# Mutating a nanobody against an Ottowia TlpA family protein disulfide reductase

The target is a TlpA family protein disulfide reductase from Ottowia, or possibly one domain of it: MHRIALSRRQLLQAGAAVGTLAAASARGQKPAAAALPVLGTPYPLAGVPLLGGGRFEPAQAEGHALVLYWWASWCPFCAQQSPEMQKLWAAQQGRGLRMLALSIDKRPEDAANYLRQKGYTFPAVWTSPEVARAYPKPDGLPVTVVRGKDGRVVQAEKGQLFAEDVADLARWV

The starting nanobody, numbered sequentially along its chain, is: DVQLQASGGGSVQAGGSLRLSCVASQNLSYDTKVGWYRQVPGSQRERVALIYGDDKYLAGSVEGRFTISRDNAKNSIYLQMNNLKPEDSAVYYCRAFNGGSYWGQGTQVTVSS

This is the structural model for those sequences.
Amino acid sequence: MHRIALSRRQLLQAGAAVGTLAAASARGQKPAAAALPVLGTPYPLAGVPLLGGGRFEPAQAEGHALVLYWWASWCPFCAQQSPEMQKLWAAQQGRGLRMLALSIDKRPEDAANYLRQKGYTFPAVWTSPEVARAYPKPDGLPVTVVRGKDGRVVQAEKGQLFAEDVADLARWV
Amino acid sequence: DVQLQASGGGSVQAGGSLRLSCVASQNLSYDTKVGWYRQVPGSQRERVALIYGDDKYLAGSVEGRFTISRDNAKNSIYLQMNNLKPEDSAVYYCRAFNGGSYWGQGTQVTVSS
């Protein structure tokens, strides 16, 4: 399990991770961080409001794996992945898995209505400008990033994950 | 960008064997995950096998019949398919998780009863 988790070579980059957030601010251009977050680097968290009410706070993820999932209600690849994310959430939330499903829908109502219509219960967030700054979206949709129990990126995937790929994310629990 | 080339598909009778190959256009690190997926028309693509370092994962439906292996010197990943069944007929794809998601072109496997 852990031998596939965090490459030791990624630790050499960890000391500089704090500075990379500034490079992601230029939405008008492709910043140096247009690619996925780098394995082994810290992933900073911010508190954000949830679509179902309440808030996510960084302390809730301390000592827990956190799956970050960027999606949209209009995305056909996301429509295939989201049912698997729901299965993962249902199976693993009681074992400590945390999740933030970050919608890039233009209107928060579209995301909220979609979640309700589909019966999805994973924690979801609408990416307001403030949320987008705190959780910069990598290029692509869907995108899945796993922040390990120690706060560092252990997995980052651009493009649709299929059922078995999503089920395997439980390895980080 | 990584380009993947899948090959080795073909027609075979049930009980036969095929070996699929996936060649990457550049060196993949030992930690790069590479998988084989298959798709039957009208169904979602499903993962058949995954290799990640020394770890190998096989779908239950092919466990004991298929073997995945890697040859790092040739930038190649192989799927050895033994005791093939008609249910194994599909288009097979390889996929690398190398900073992104990269797919090979499909190779058809047809197993006749």

All structures and mutation effects described here are computed predictions, not measurements.

## K33G

For K33G, the model expects binding to fall sharply. In the starting design, our first template, CDR1 residue K33 forms a salt bridge with target E157, although it also lies near the like-charged target R171. With glycine, the binder cannot be placed reliably. Losing the salt bridge probably costs more than is gained by relieving any repulsion.

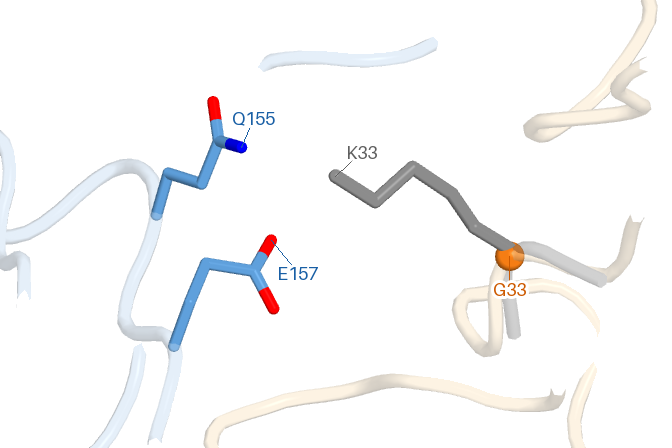
K33G overlaid on the template's pose near target Q155 and E157, with the old side chain gray, the new residue orange and target residues blue. Each close-up shows one of several predicted models, with close polar atoms joined by dashes; the text follows the consensus of the predictions, so the two can differ.

## L50M and S101T

Predicted binding under L50M and S101T is severely impaired. In the template, L50 in CDR2 only grazes target D168, and S101 in CDR3 only grazes target K158. The mutant has no dependable docked structure, and such faint contacts do not explain why. The template stays.

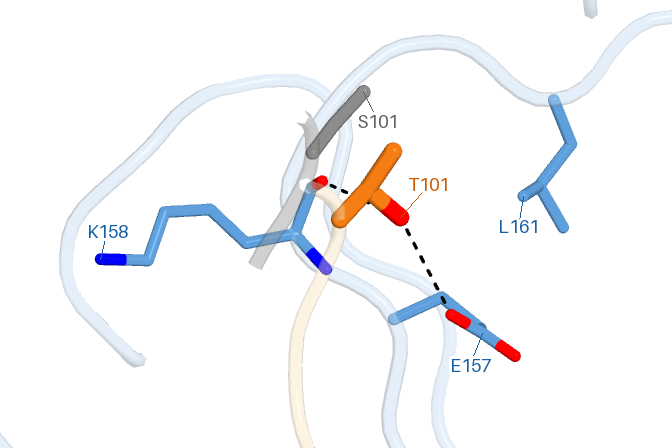
S101T with target E157, K158 and L161.

## K33R, F97L and N98G

Our model estimates that K33R, F97L and N98G together leave binding about the same. Binder R33 rests against target Q155 and lacks the lysine's salt bridge to E157. In CDR3, L97 keeps the phenylalanine's contact with target E157 and adds D165, while G98 makes a new backbone hydrogen bond to E157. Binder R95 trades its salt bridge with target D165 for a hydrogen bond to the K158 backbone. Gains and losses seem to cancel, and the template is unchanged.

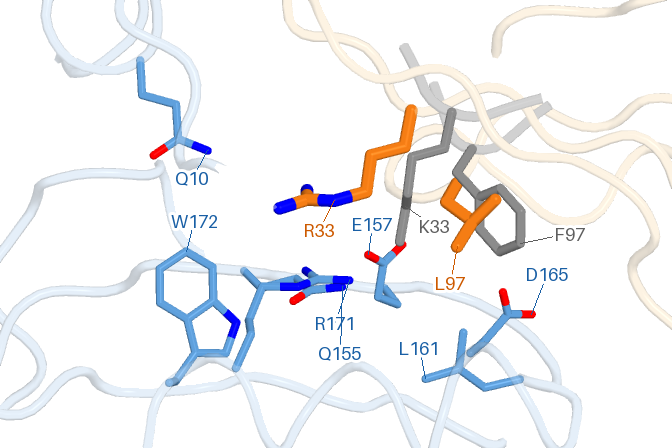
K33R and F97L, with target residues including Q155, E157, D165 and R171.

## L50F, Y52L and Y57S

Following L50F, Y52L and Y57S, the binder is predicted to bind far more weakly. These CDR2 positions are peripheral in the template: L50 brushes target D168, Y52 brushes target R171, and Y57 has no consistent contact. The model finds no convincing fit for the mutant. None of the new side chains complements those charges, but that does not explain so large a drop. We keep the template.

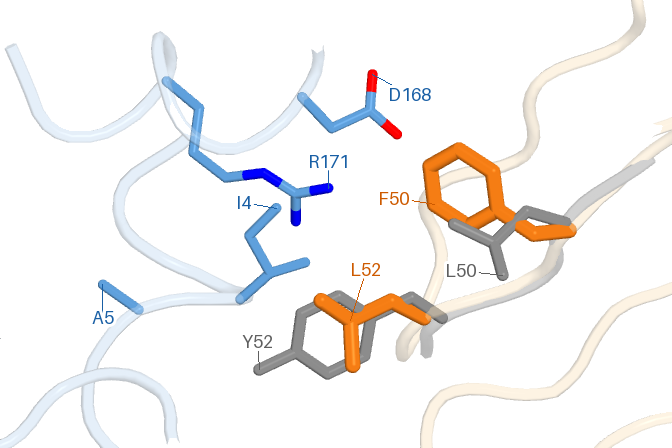
Y52L and L50F overlaid on the template's pose, with target residues including D168 and R171.

## Y52I and F97N

For Y52I with F97N, the model expects a steep fall in binding. In the template, Y52 lightly contacts target R171 and F97 lies against target E157. The mutant's placement is uncertain. A small, polar asparagine may cover E157 poorly, though the isoleucine could also be responsible. Neither mutation is kept.

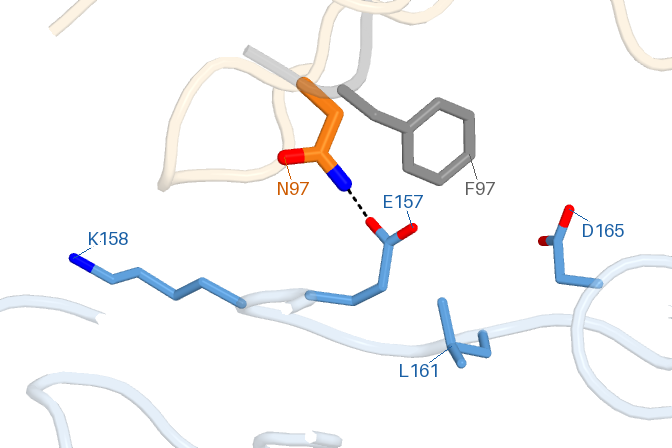
F97N with target E157, K158, L161 and D165.

## K33R, Y52E and F97L

Predicted binding under K33R, Y52E and F97L is improved. Binder E52 turns a glancing contact with target R171 into a salt bridge. R33 keeps the bridge to target E157, and L97 lies against target E157 and D165. The pose shifts: binder N98 meets target L39 and Q155, and R95 exchanges its D165 bridge for a hydrogen bond to the target's K158 backbone.

K33R and F97L were neutral alongside N98G, so pairing a carboxylate with R171 is a plausible source of the gain, although Y52E is not tested alone. This design becomes the template.

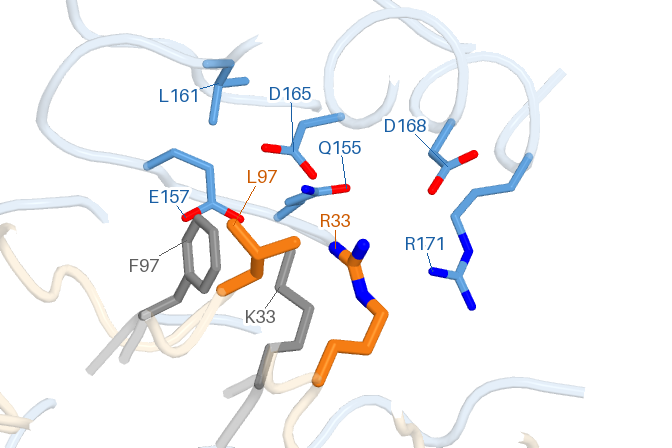
K33R and F97L, with target residues including E157, D165, D168 and R171.

## S101N

Our model estimates that S101N boosts binding. The serine only skims target K158, whereas asparagine settles against it and hydrogen-bonds to its backbone. Binder R95 gives up its own bond to that backbone and regains the salt bridge with target D165, while N98 leaves target L39 and Q155. The longer amide side chain probably reaches the target strand better than serine can. S101N joins the template.

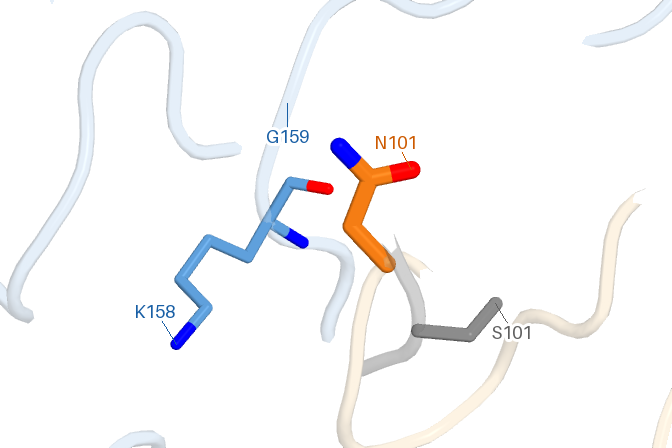
S101N with target K158 and G159.

## R95F, N98F and N101G

Following R95F, N98F and N101G, the binder is expected to bind much more weakly. In the template, R95 bonds to the target's Q160 backbone and D165, N98 makes a backbone hydrogen bond to target E157, and N101 holds target K158. The mutant yields no trustworthy complex. Stripping so many polar groups from CDR3 probably undoes its grip, but the blame cannot be divided. The template stands.

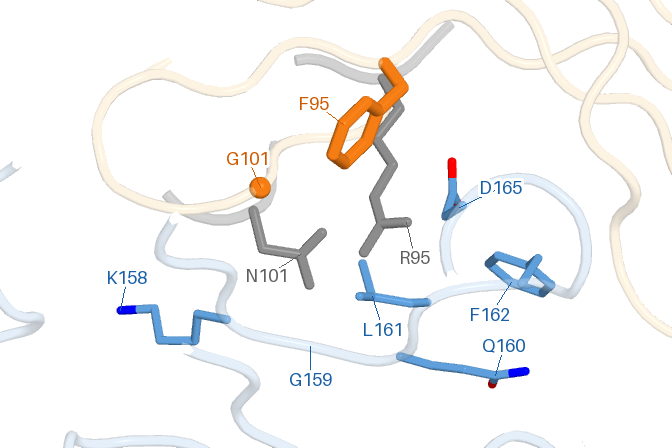
R95F and N101G overlaid on the template's pose, with target K158 through F162 and D165.

## N98L

For N98L, the model expects binding to drop steeply. The backbone hydrogen bond from position 98 to target E157 gives way to a faint contact. Binder R95 also loses its bridge to target D165, and N101 its hydrogen bond to target K158. Leucine may disfavor the loop shape that aligns these groups, which would explain why the damage spreads. The template keeps N98.

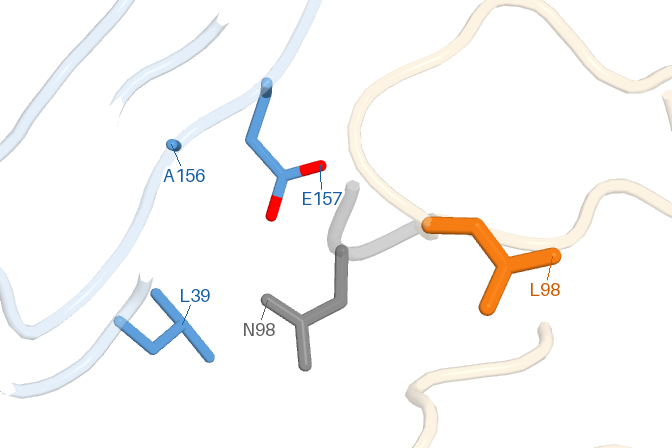
N98L with target L39, A156 and E157.

## R95E, N98R and G99Q

Predicted binding under R95E, N98R and G99Q is greatly impaired. In the template, R95 pairs with target D165, N98 bonds to target E157, and G99 makes a backbone-to-backbone hydrogen bond with target A156. No reliable arrangement emerges for the mutant. Glutamate at 95 could repel D165, and larger residues at 98 and 99 could distort the loop. All three mutations are discarded.

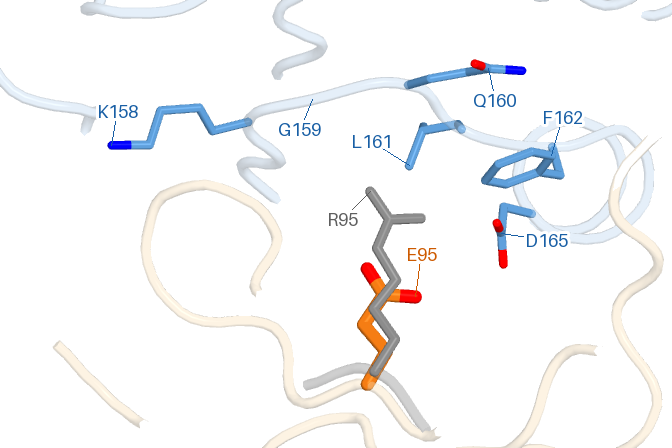
R95E overlaid on the template's pose, with target K158 through F162 and D165.

## L97V

Our model estimates that L97V greatly diminishes binding. Binder L97 lies against target E157, and with valine the model cannot dock the binder with any certainty. Valine is shorter and branches next to the backbone, so it may miss a surface that both leucine and phenylalanine reach. Hydrophobicity alone seems insufficient, and L97 stays.

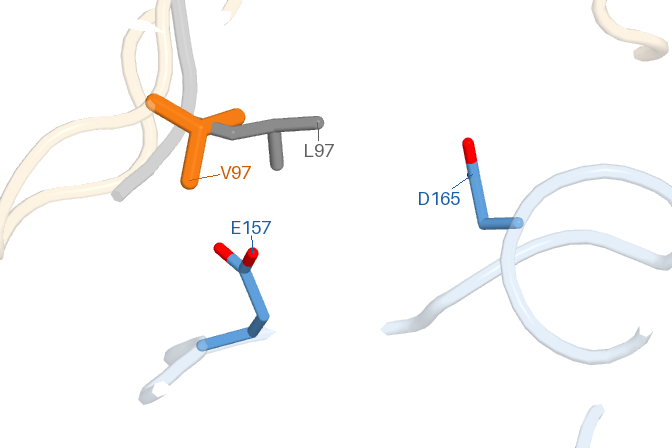
L97V overlaid on the template's pose, with target E157 and D165.

## R95A

Following R95A, the binder is predicted to bind far more weakly. Alanine loses the arginine's hydrogen bond to the target's Q160 backbone and its salt bridge with D165, and makes no lasting contact of its own. The pose shifts, with binder R33 bridging to target D165 and N98 bonding to the target's A156 backbone. These new contacts apparently cannot compensate, so the template is retained.

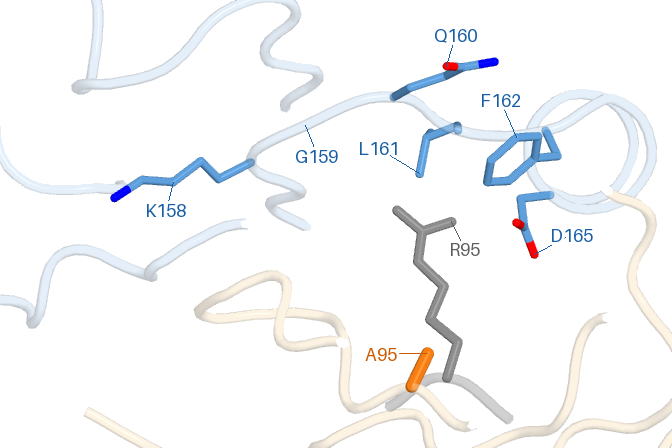
R95A with target K158 through F162 and D165.

## R33K and L97V

For R33K with L97V, the model expects a large loss of binding. In the template, R33 forms a salt bridge with target E157 and L97 rests against the same residue. The mutant has no well-defined position on the target. L97V alone causes a similar loss, so this design says little about lysine versus arginine at 33. Neither mutation is carried forward.

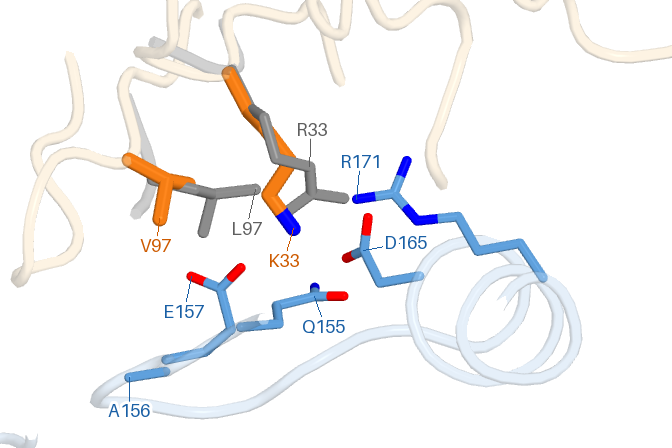
R33K and L97V overlaid on the template's pose, with target residues including E157, D165 and R171.

## R95S

Predicted binding under R95S is impaired, though less severely than with alanine. Serine holds neither the target's Q160 backbone nor D165, and binder N101 loses its hydrogen bond to target K158. Both small replacements suggest that position 95 needs arginine's reach and hydrogen-bond donors. The contacts do not show why serine costs less. R95 remains in the template.

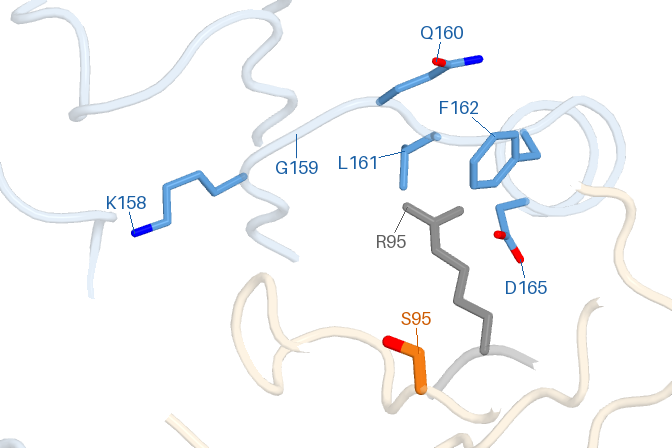
R95S with target K158 through F162 and D165.

## Y57K and N98G

Our model estimates that Y57K and N98G together strengthen binding. In CDR2, Y57 only brushes target R171, whereas K57 lies against target D168 and forms a salt bridge with it. Binder G98 preserves the backbone hydrogen bond to target E157, which needs no side chain. The pose shifts, and binder N101 loses its hydrogen bond to target K158. The new charge pair is a likely contributor, but glycine's flexibility may also help. Both mutations enter the template.

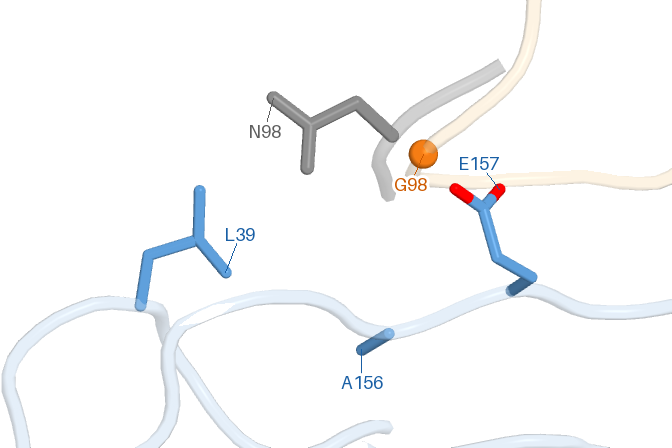
N98G with target L39, A156 and E157.

## The final design

The best design carries K33R, Y52E, Y57K, F97L, N98G and S101N. Its interface is modelled with confidence, and it is predicted to bind far more strongly than the starting nanobody.

Its sequence is: DVQLQASGGGSVQAGGSLRLSCVASQNLSYDTRVGWYRQVPGSQRERVALIEGDDKKLAGSVEGRFTISRDNAKNSIYLQMNNLKPEDSAVYYCRALGGGNYWGQGTQVTVSS

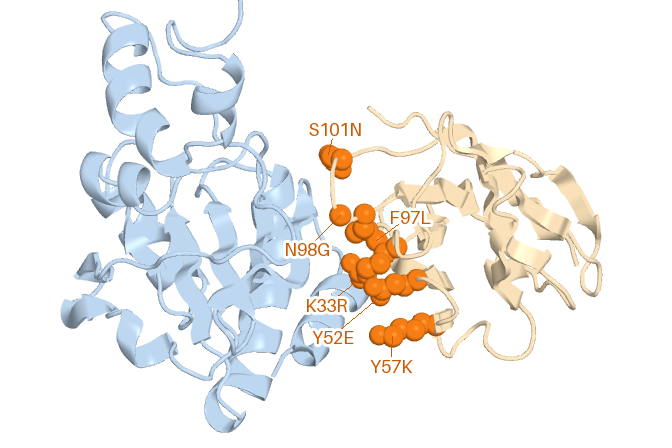
The final complex, with the target pale blue, the binder pale orange and the side chains that differ from the start as orange spheres.

## What this target wants from a binder

The predictions favor matching the charges on the target's helix. Binder R47 pairs with target D165 and D168, K57 with D168, and E52 with R171. On the neighboring strand, target E157 favors a long, positive side chain at binder position 33.

They also favor a CDR3 that follows the target's strand and loop from E157 to Q160. Arginine is preferred at 95, where it bonds to the target's Q160 backbone even in improved designs that lack its D165 salt bridge. Position 97 suits leucine or phenylalanine against target E157. Position 98 suits glycine or asparagine, which allow a backbone bond to the same residue. Asparagine at 101 is preferred to serine and ends up against target K158 and G159.

In the binder's framework, Y37, R45 and W103 surround target F162, Y37 hydrogen-bonds to target D165, and Q44 meets target Q80. These contacts appear in both the starting and final designs, but no mutation tests their importance.

The predictions argue against glycine at binder position 33, small residues at 95, valine at 97 and leucine at 98. Both designs that change binder L50 also fare poorly, although other mutations accompany that change each time.